Student: The target is a recombinase family protein from Streptomyces, possibly just one domain of it, and the binder is a nanobody.

Target sequence: MRIPAQMRRHLPPSTAAYLRCYPYDAAGMPHHHWALDAYARHLNLPLPVVYFDNGRRVHRPEFKRLVRSVAGGQHDIVLIPGPWVFDLHAEQAEQRLRVLTVLGCQVVELPRPPW

Starting nanobody: QVQLQESGGGLVAAGGSLRLSCAASGNVSSIQQYGWYRQAPGKERELVASILRVGVTRYADSVKGRFTISRDNAKNTVYLAMASLKPEDTAVYYCAATNSLIIKLGDTGPSNYNYWGQGTQVTVSS

In silico complex, binder last:
């Protein structure tokens, strides 16, 4: 059951972030966390609930948890540092993206850090 | 697939107010973000305001506090309420929309939008 749209105007948007660390991208992870927090605050959104999948796991347990939360109406925005969090292969990345968007969630890519 | 039609432009005295409308038709359920752009003669088209489907808004610094973007989902219409208008607000105003599944809020360039209206002239006299 979802909150009616008029009632949601009195609550901050429900925000999630999805991060994935690949071995070659480990050095960039602190910057991605910083960018997510900074941009959410810039938009006056609550601090995002972070879903983080570590390594090259095939199962992606945090993505599955994110999907369940979105399906349950917990989040309407997911912040990402880039589409590669869903998969390094474009077709698979788009497939996972569509899972979220079909459930009514908007996916927002943050600006790249200046470095 | 998506058509956008602006209305509400015109001539207004400095300090005045005006409300632009953008009616969307076609596959409107696919739209993820609307934007208002403006283009003065001899200048590049610049983002004025944008609104995501979930209601998050962004504004150019030059209009912050004076302009308000909003939408009426029942009418598939996006509005730009403009107050405290200045001569430098004189431009053709364009409604834009995108059905891109990923929204890049850090990129304000017009290439991020798939669909464009014809534009409506706003002229602010001294």
């Amino acid at each position: 059951m979802r909150i009616p749209a008029q009632m949601r105007r009195h609550l901050p948007p429900s925000t999630a972030a999805y991060l994935r660390c690949y071995p070659y991208d480990a050095a960039g992870m602190p910057h991605h966390h910083w960018a997510l927090d900074a941009y959410a605050r810039h938009l006056n959104l609550p601090l995002p609930v972070v879903y983080f999948d570590n390594g090259r796991r095939v199962h992606r347990p945090e993505f599955k948890r994110l999907v369940r939360s979105v399906a349950g109406g917990q989040h309407d925005i997911v912040l990402i540092p880039g589409p590669w969090v869903f998969d390094l292969h474009a077709e698979q990345a788009e497939q996972r993206l569509r899972v979220l968007t079909v459930l009514g969630c908007q996916v927002v890519e943050l600006p790249r850090p200046p470095w | 697939q998506v058509q956008l039609q602006e209305s509400g432009g015109g001539l207004v005295a400095a300090g005045g107010s005006l409300r632009l409308s953008c009616a969307a038709s076609g596959n409107v359920s696919s739209i993820q973000q609307y934007g208002w752009y403006r283009q003065a003669p001899g200048k590049e088209r610049e983002l004025v305001a944008s609104i995501l489907r979930v209601g998050v808004t962004r504004y150019a610094d030059s209009v912050k506090g004076r302009f308000t973007i909003s939408r009426d989902n029942a009418k598939n219409t996006v509005y730009l309420a403009m107050a405290s208008l200045k001569p430098e607000d004189t431009a053709v105003y364009y409604c834009a929309a995108t059905n891109s599944l990923i929204i890049k809020l850090g990129d304000t360039g017009p290439s991020n939008y798939n669909y464009w209206g014809q534009g409506t002239q706003v002229t602010v006299s001294s």

With each chain numbered sequentially, without an antibody scheme, where is the site?

Tutor: The structures and binding effects we discuss come from computation, and none is measured. The site centers on the target's strand from Q106 to E109, flanked by helices carrying Y39 and L43, and L97 and T101. The nanobody's I103, in CDR3, pairs with that strand through backbone hydrogen bonds, while CDR1 and CDR2 gather around target Q106. Mutations always refer to the nanobody, and each round is compared with the parent, the best design so far.

Student: What happens in round one, with K104R and L105I?

Tutor: The prediction is essentially unchanged. Arginine adds a salt bridge to target E109, and isoleucine keeps leucine's contacts with target Y39, L43 and V108. However, the nanobody's R58 loses its hydrogen bond to target H42, which may offset any benefit. The parent stays.

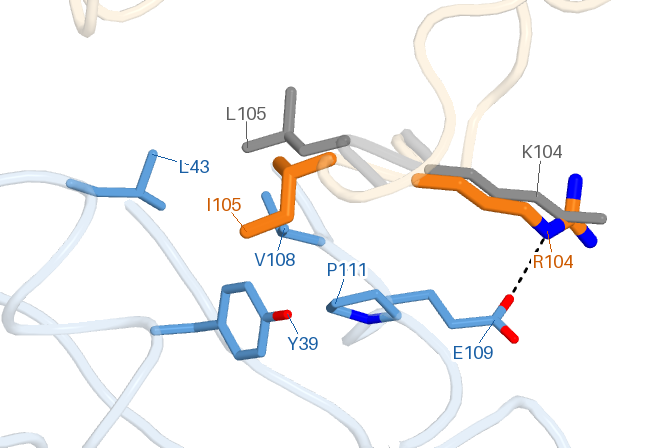
K104R and L105I near target Y39, L43, V108 and E109, with old side chains gray, new ones orange and target residues blue. Each close-up shows one of several predicted models, with close polar atoms joined by dashes; the text counts only contacts that most of the models share.

Student: What about V54I, L101Y and G106Q?

Tutor: They give a predicted loss and are dropped. Where leucine touches target L97, R98 and T101, tyrosine reaches only T101. The new glutamine meets target P111, but isoleucine loses valine's backbone hydrogen bond to target Q106, and the nanobody's Q32 and R53 also lose bonds there. No single mutation can be blamed.

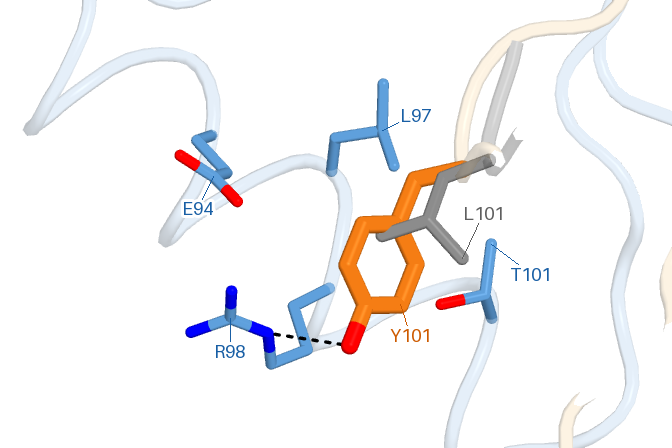
L101Y with target E94, L97, R98 and T101.

Student: And L52N with I103V?

Tutor: The calculation strongly disfavors them. In the parent, L52 touches target Q106, and I103 pairs with target V107 and E109. The variant has no reliable placement, so there are no new contacts to explain the result.

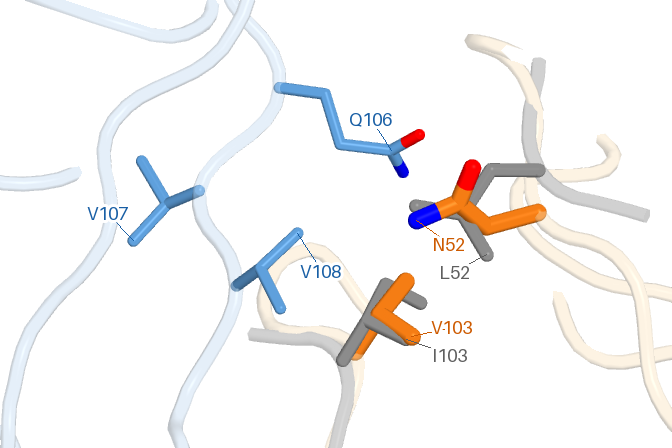
L52N and I103V near target Q106, V107 and V108.

Student: How does L52G fare?

Tutor: It is a predicted loss. Glycine hardly reaches target Q106, and the nanobody's Q32 and R58 lose hydrogen bonds to target Q106 and H42. Leucine's bulk may help hold the surrounding loops in position, and it stays.

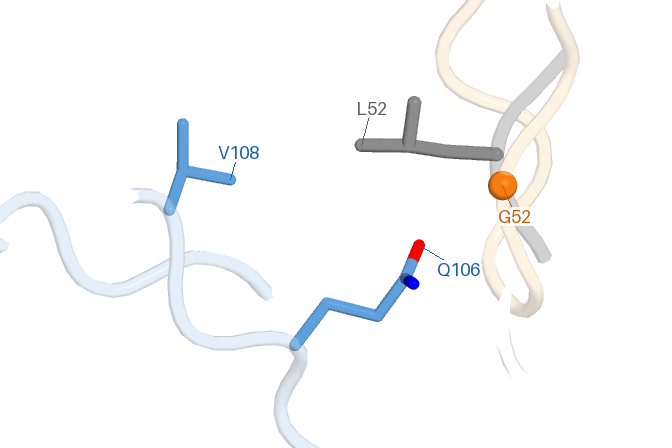
L52G beside target Q106 and V108.

Student: What do L101F and L105K do?

Tutor: They bring a large predicted loss. The parent's leucines cover target L97, R98 and T101 on one side and Y39, L43 and V108 on the other, whereas the variant finds no convincing pose. A charge on that second, hydrophobic patch could be costly, though lysine's effect is not isolated.

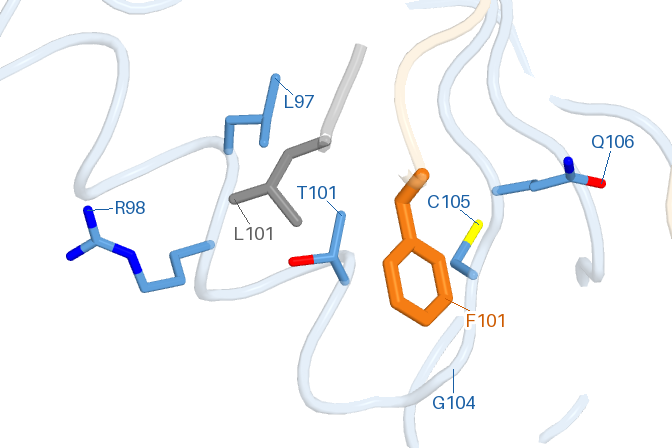
L101F with target L97, R98 and T101.

Student: What about R53I?

Tutor: The calculation is about neutral, so the parent stands. Isoleucine gives up arginine's hydrogen bond to the backbone of target G104, but keeps its own backbone bond to target Q106. The main chain seems to matter more here than the side chain.

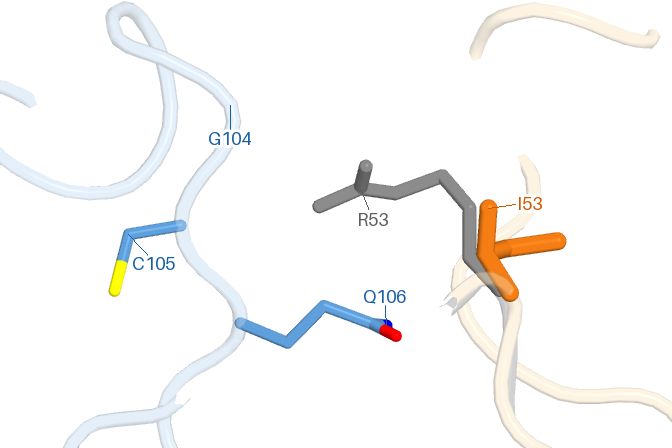
R53I near target G104, C105 and Q106.

Student: And Q32L, in CDR1?

Tutor: That is disfavored by the calculation. Leucine keeps the backbone bond to target Q106 and adds contact with target T101, but it cannot make glutamine's side-chain hydrogen bond to target Q106. The nanobody's R58 also leaves target H42 and L43. The extra hydrophobic contact apparently does not compensate.

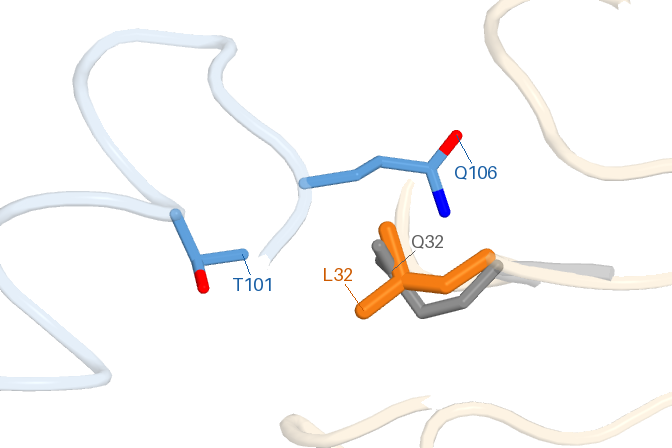
Q32L between target T101 and Q106.

Student: Round eight pairs I102L with G106Q. What follows?

Tutor: A predicted gain, and this becomes the parent. Leucine retains isoleucine's contacts with target P83, L97 and E109 and extends to I80 and V107, perhaps because it branches farther from the backbone. Where glycine only grazes target Y39 and P111, glutamine rests against both and hydrogen-bonds to target H42. Either mutation or both could be responsible.

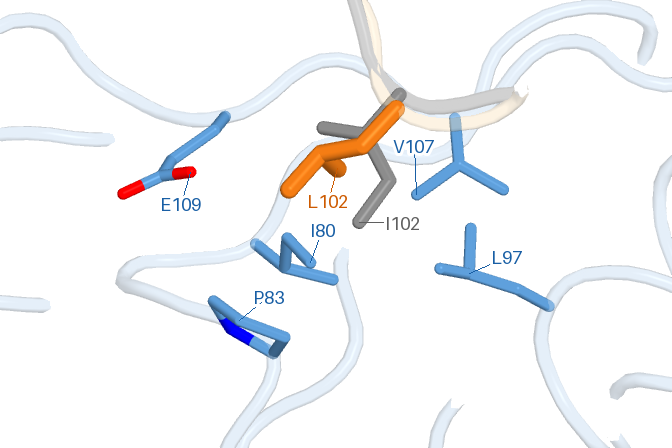
I102L among target I80, P83, L97, V107 and E109.

Student: What comes of V54P, L102I and L105I?

Tutor: The predicted loss is large. Proline gives up valine's contacts with target I77 and Q106, including the backbone bond, and the neighboring R53 loses its own bond to that glutamine. Isoleucine at 102 withdraws from target I80 and V107, while at 105 it keeps target L43 and V108. Proline, rigid and lacking an amide hydrogen, is a plausible cause but is not isolated.

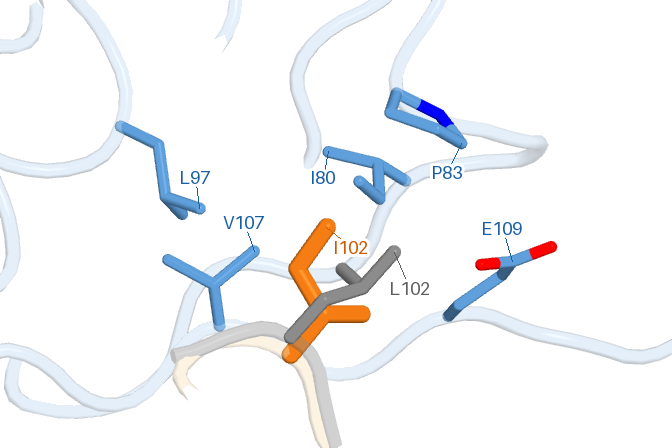
L102I with target I80, P83, L97, V107 and E109.

Student: And I31V with L101G?

Tutor: The calculation disfavors the pair. Position 31 has no lasting target contact with either side chain. Glycine at 101 only brushes the helix where leucine covers target L97, R98 and T101, so that lost packing is the likelier explanation.

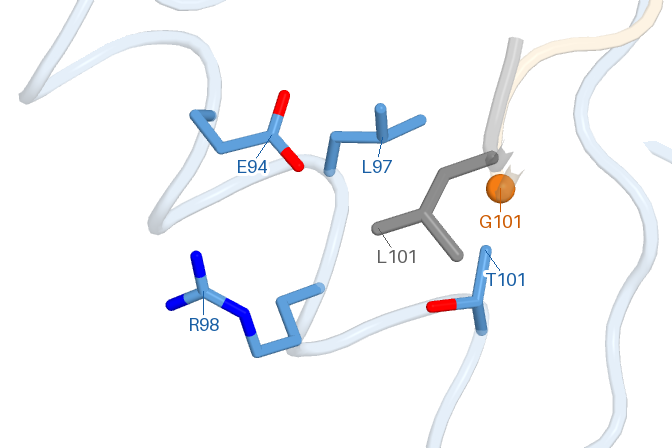
L101G facing target E94, L97, R98 and T101.

Student: What about V54I, L101Y and K104R together?

Tutor: They are favored, and all are carried forward. Isoleucine adds target D76 to valine's contacts and keeps the backbone bond to target Q106. Tyrosine's broad ring spans target E94 as well as L97, R98 and T101, and arginine forms the salt bridge to target E109 that lysine lacks. Each appears in an earlier round without a predicted gain, so their value seems to depend on the surrounding residues.

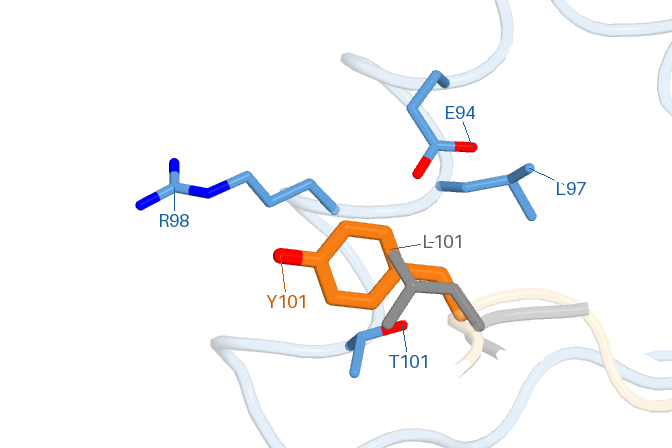
L101Y against target E94, L97, R98 and T101.

Student: How do L52F and L105Y fare?

Tutor: They are strongly disfavored. The parent's L52 skims target Q106 and V108, and its L105 sits against target L43 and V108. With both rings introduced, no dependable pose emerges, so contacts cannot say which is responsible.

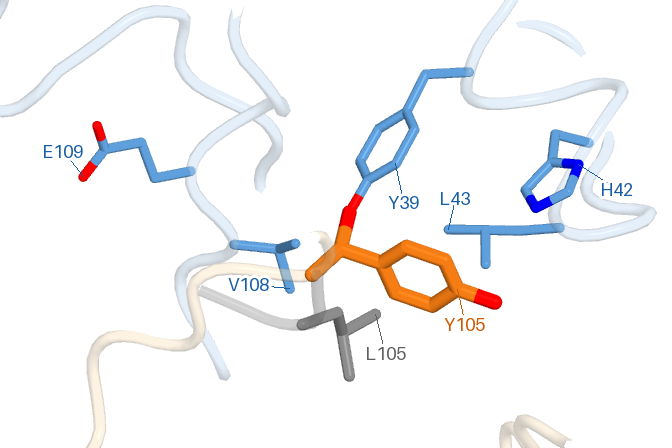
L105Y near target Y39, H42, L43 and V108.

Student: What does the nanobody's Q106T do?

Tutor: It causes a large predicted loss. In this parent, glutamine lies against target Y39 and P111 and hydrogen-bonds to Y39. Threonine keeps only P111, and the nanobody's Y101 loses target L97. Threonine is polar too, but probably too short to reach the tyrosine.

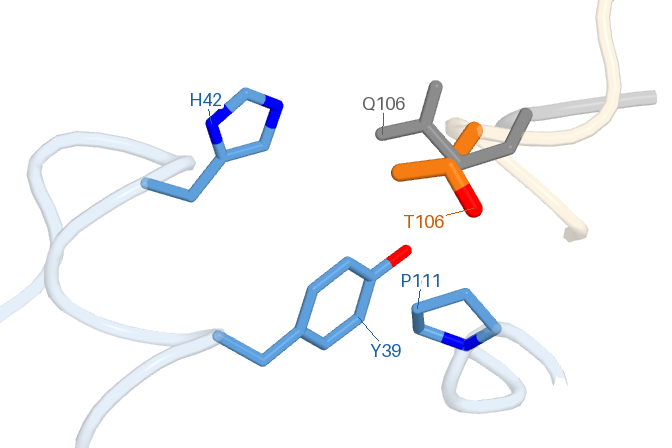
The nanobody's Q106T with target Y39, H42 and P111.

Student: And R53N?

Tutor: There is little predicted change, and arginine stays. Asparagine loses the bond to target G104 but retains the packing and backbone bond with target Q106. As with isoleucine, the side-chain bond looks dispensable.

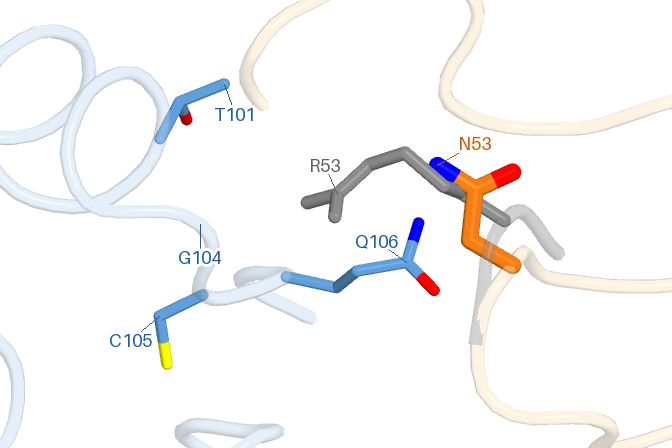
R53N near target G104, C105 and Q106.

Student: What about L105F?

Tutor: This one is a predicted gain and becomes the parent. Phenylalanine keeps target L43 but loses leucine's contact with V108, while the nanobody's I103 gains contact with target Q106. A larger nonpolar surface may suit L43, though the contacts do not clearly explain the result.

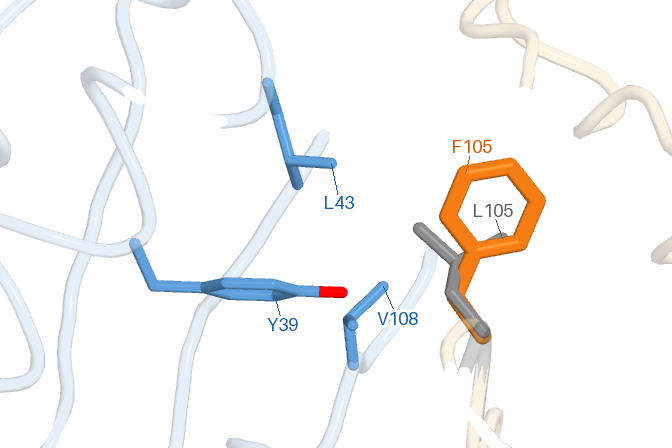
L105F beside target Y39, L43 and V108.

Student: What follows from L102K, I103F and R104S?

Tutor: A large predicted loss. Lysine trades leucine's contacts with target P83 and E109 for a salt bridge to target E94. Phenylalanine preserves the strand pairing, and serine replaces the salt bridge to target E109 with a hydrogen bond. The pose shifts, and the nanobody's Q32 and R53 lose their bonds to target Q106, which probably outweighs the new salt bridge.

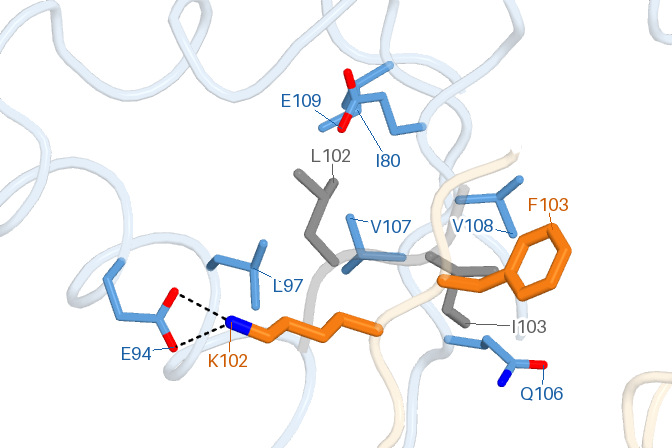
L102K and I103F among target E94, L97, V107, V108 and E109.

Student: And Q32F?

Tutor: The calculation strongly disfavors it. Like leucine, phenylalanine touches target T101 and keeps the backbone bond, but forfeits the side-chain hydrogen bond to target Q106. The nanobody's Y101 also loses target E94 and L97, suggesting that the ring disturbs neighboring packing.

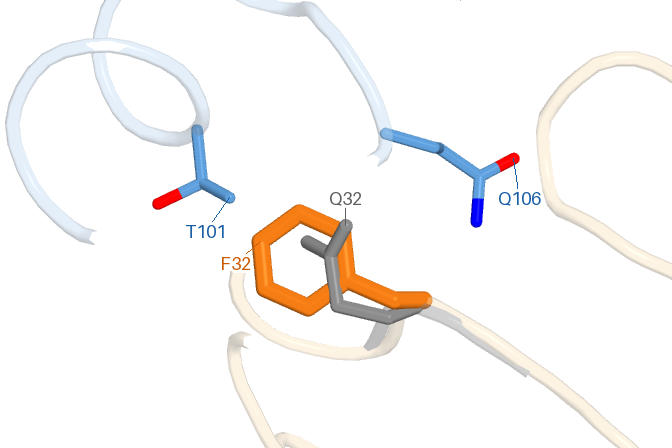
Q32F with target T101 and Q106.

Student: What do L52E, R53E and Y101N give?

Tutor: Another large predicted loss. In the parent, L52 and R53 lie by target Q106, and Y101 covers the helix from target E94 to T101. The variant cannot be placed with confidence. Acidic side chains near target D76 and a smaller residue at 101 might both hurt, but that is conjecture.

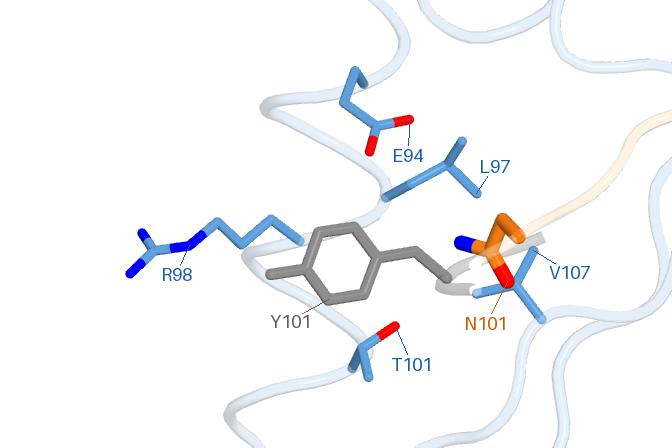
Y101N near target E94, L97, R98 and T101, with the variant laid onto the earlier design's pose.

Student: Which design is best overall?

Tutor: The parent from round fifteen, carrying V54I, L101Y, I102L, K104R, L105F and G106Q. It shows a large predicted gain over the start, with a confidently modelled interface.

Final nanobody: QVQLQESGGGLVAAGGSLRLSCAASGNVSSIQQYGWYRQAPGKERELVASILRIGVTRYADSVKGRFTISRDNAKNTVYLAMASLKPEDTAVYYCAATNSYLIRFQDTGPSNYNYWGQGTQVTVSS

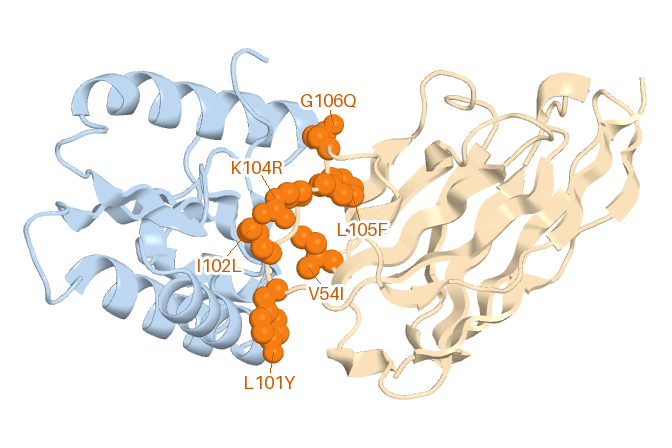
The whole final complex, with the target pale blue, the nanobody pale orange and side chains that differ from the start as orange spheres.

Student: So what does this target want from a binder?

Tutor: The predictions favor backbone pairing between nanobody position 103 and target V107 and E109, plus hydrogen bonds to target Q106 from positions 32, 53 and 54. Glutamine is preferred at 32, whereas 53 accepts arginine, isoleucine or asparagine.

Around those bonds, they favor phenylalanine at 105 against target L43, and a glutamine at 106 that reaches target Y39. Other preferences come from combined mutations: isoleucine at 54 by target I77, tyrosine at 101 along the helix, leucine at 102 between target P83 and L97, and arginine at 104 opposite target E109.

They argue against leucine or phenylalanine at 32, glycine at 52 and threonine at 106. With less certainty, they also discourage proline at 54, very small residues at 101 and charges at 102 or 105, where the target offers largely hydrophobic surfaces.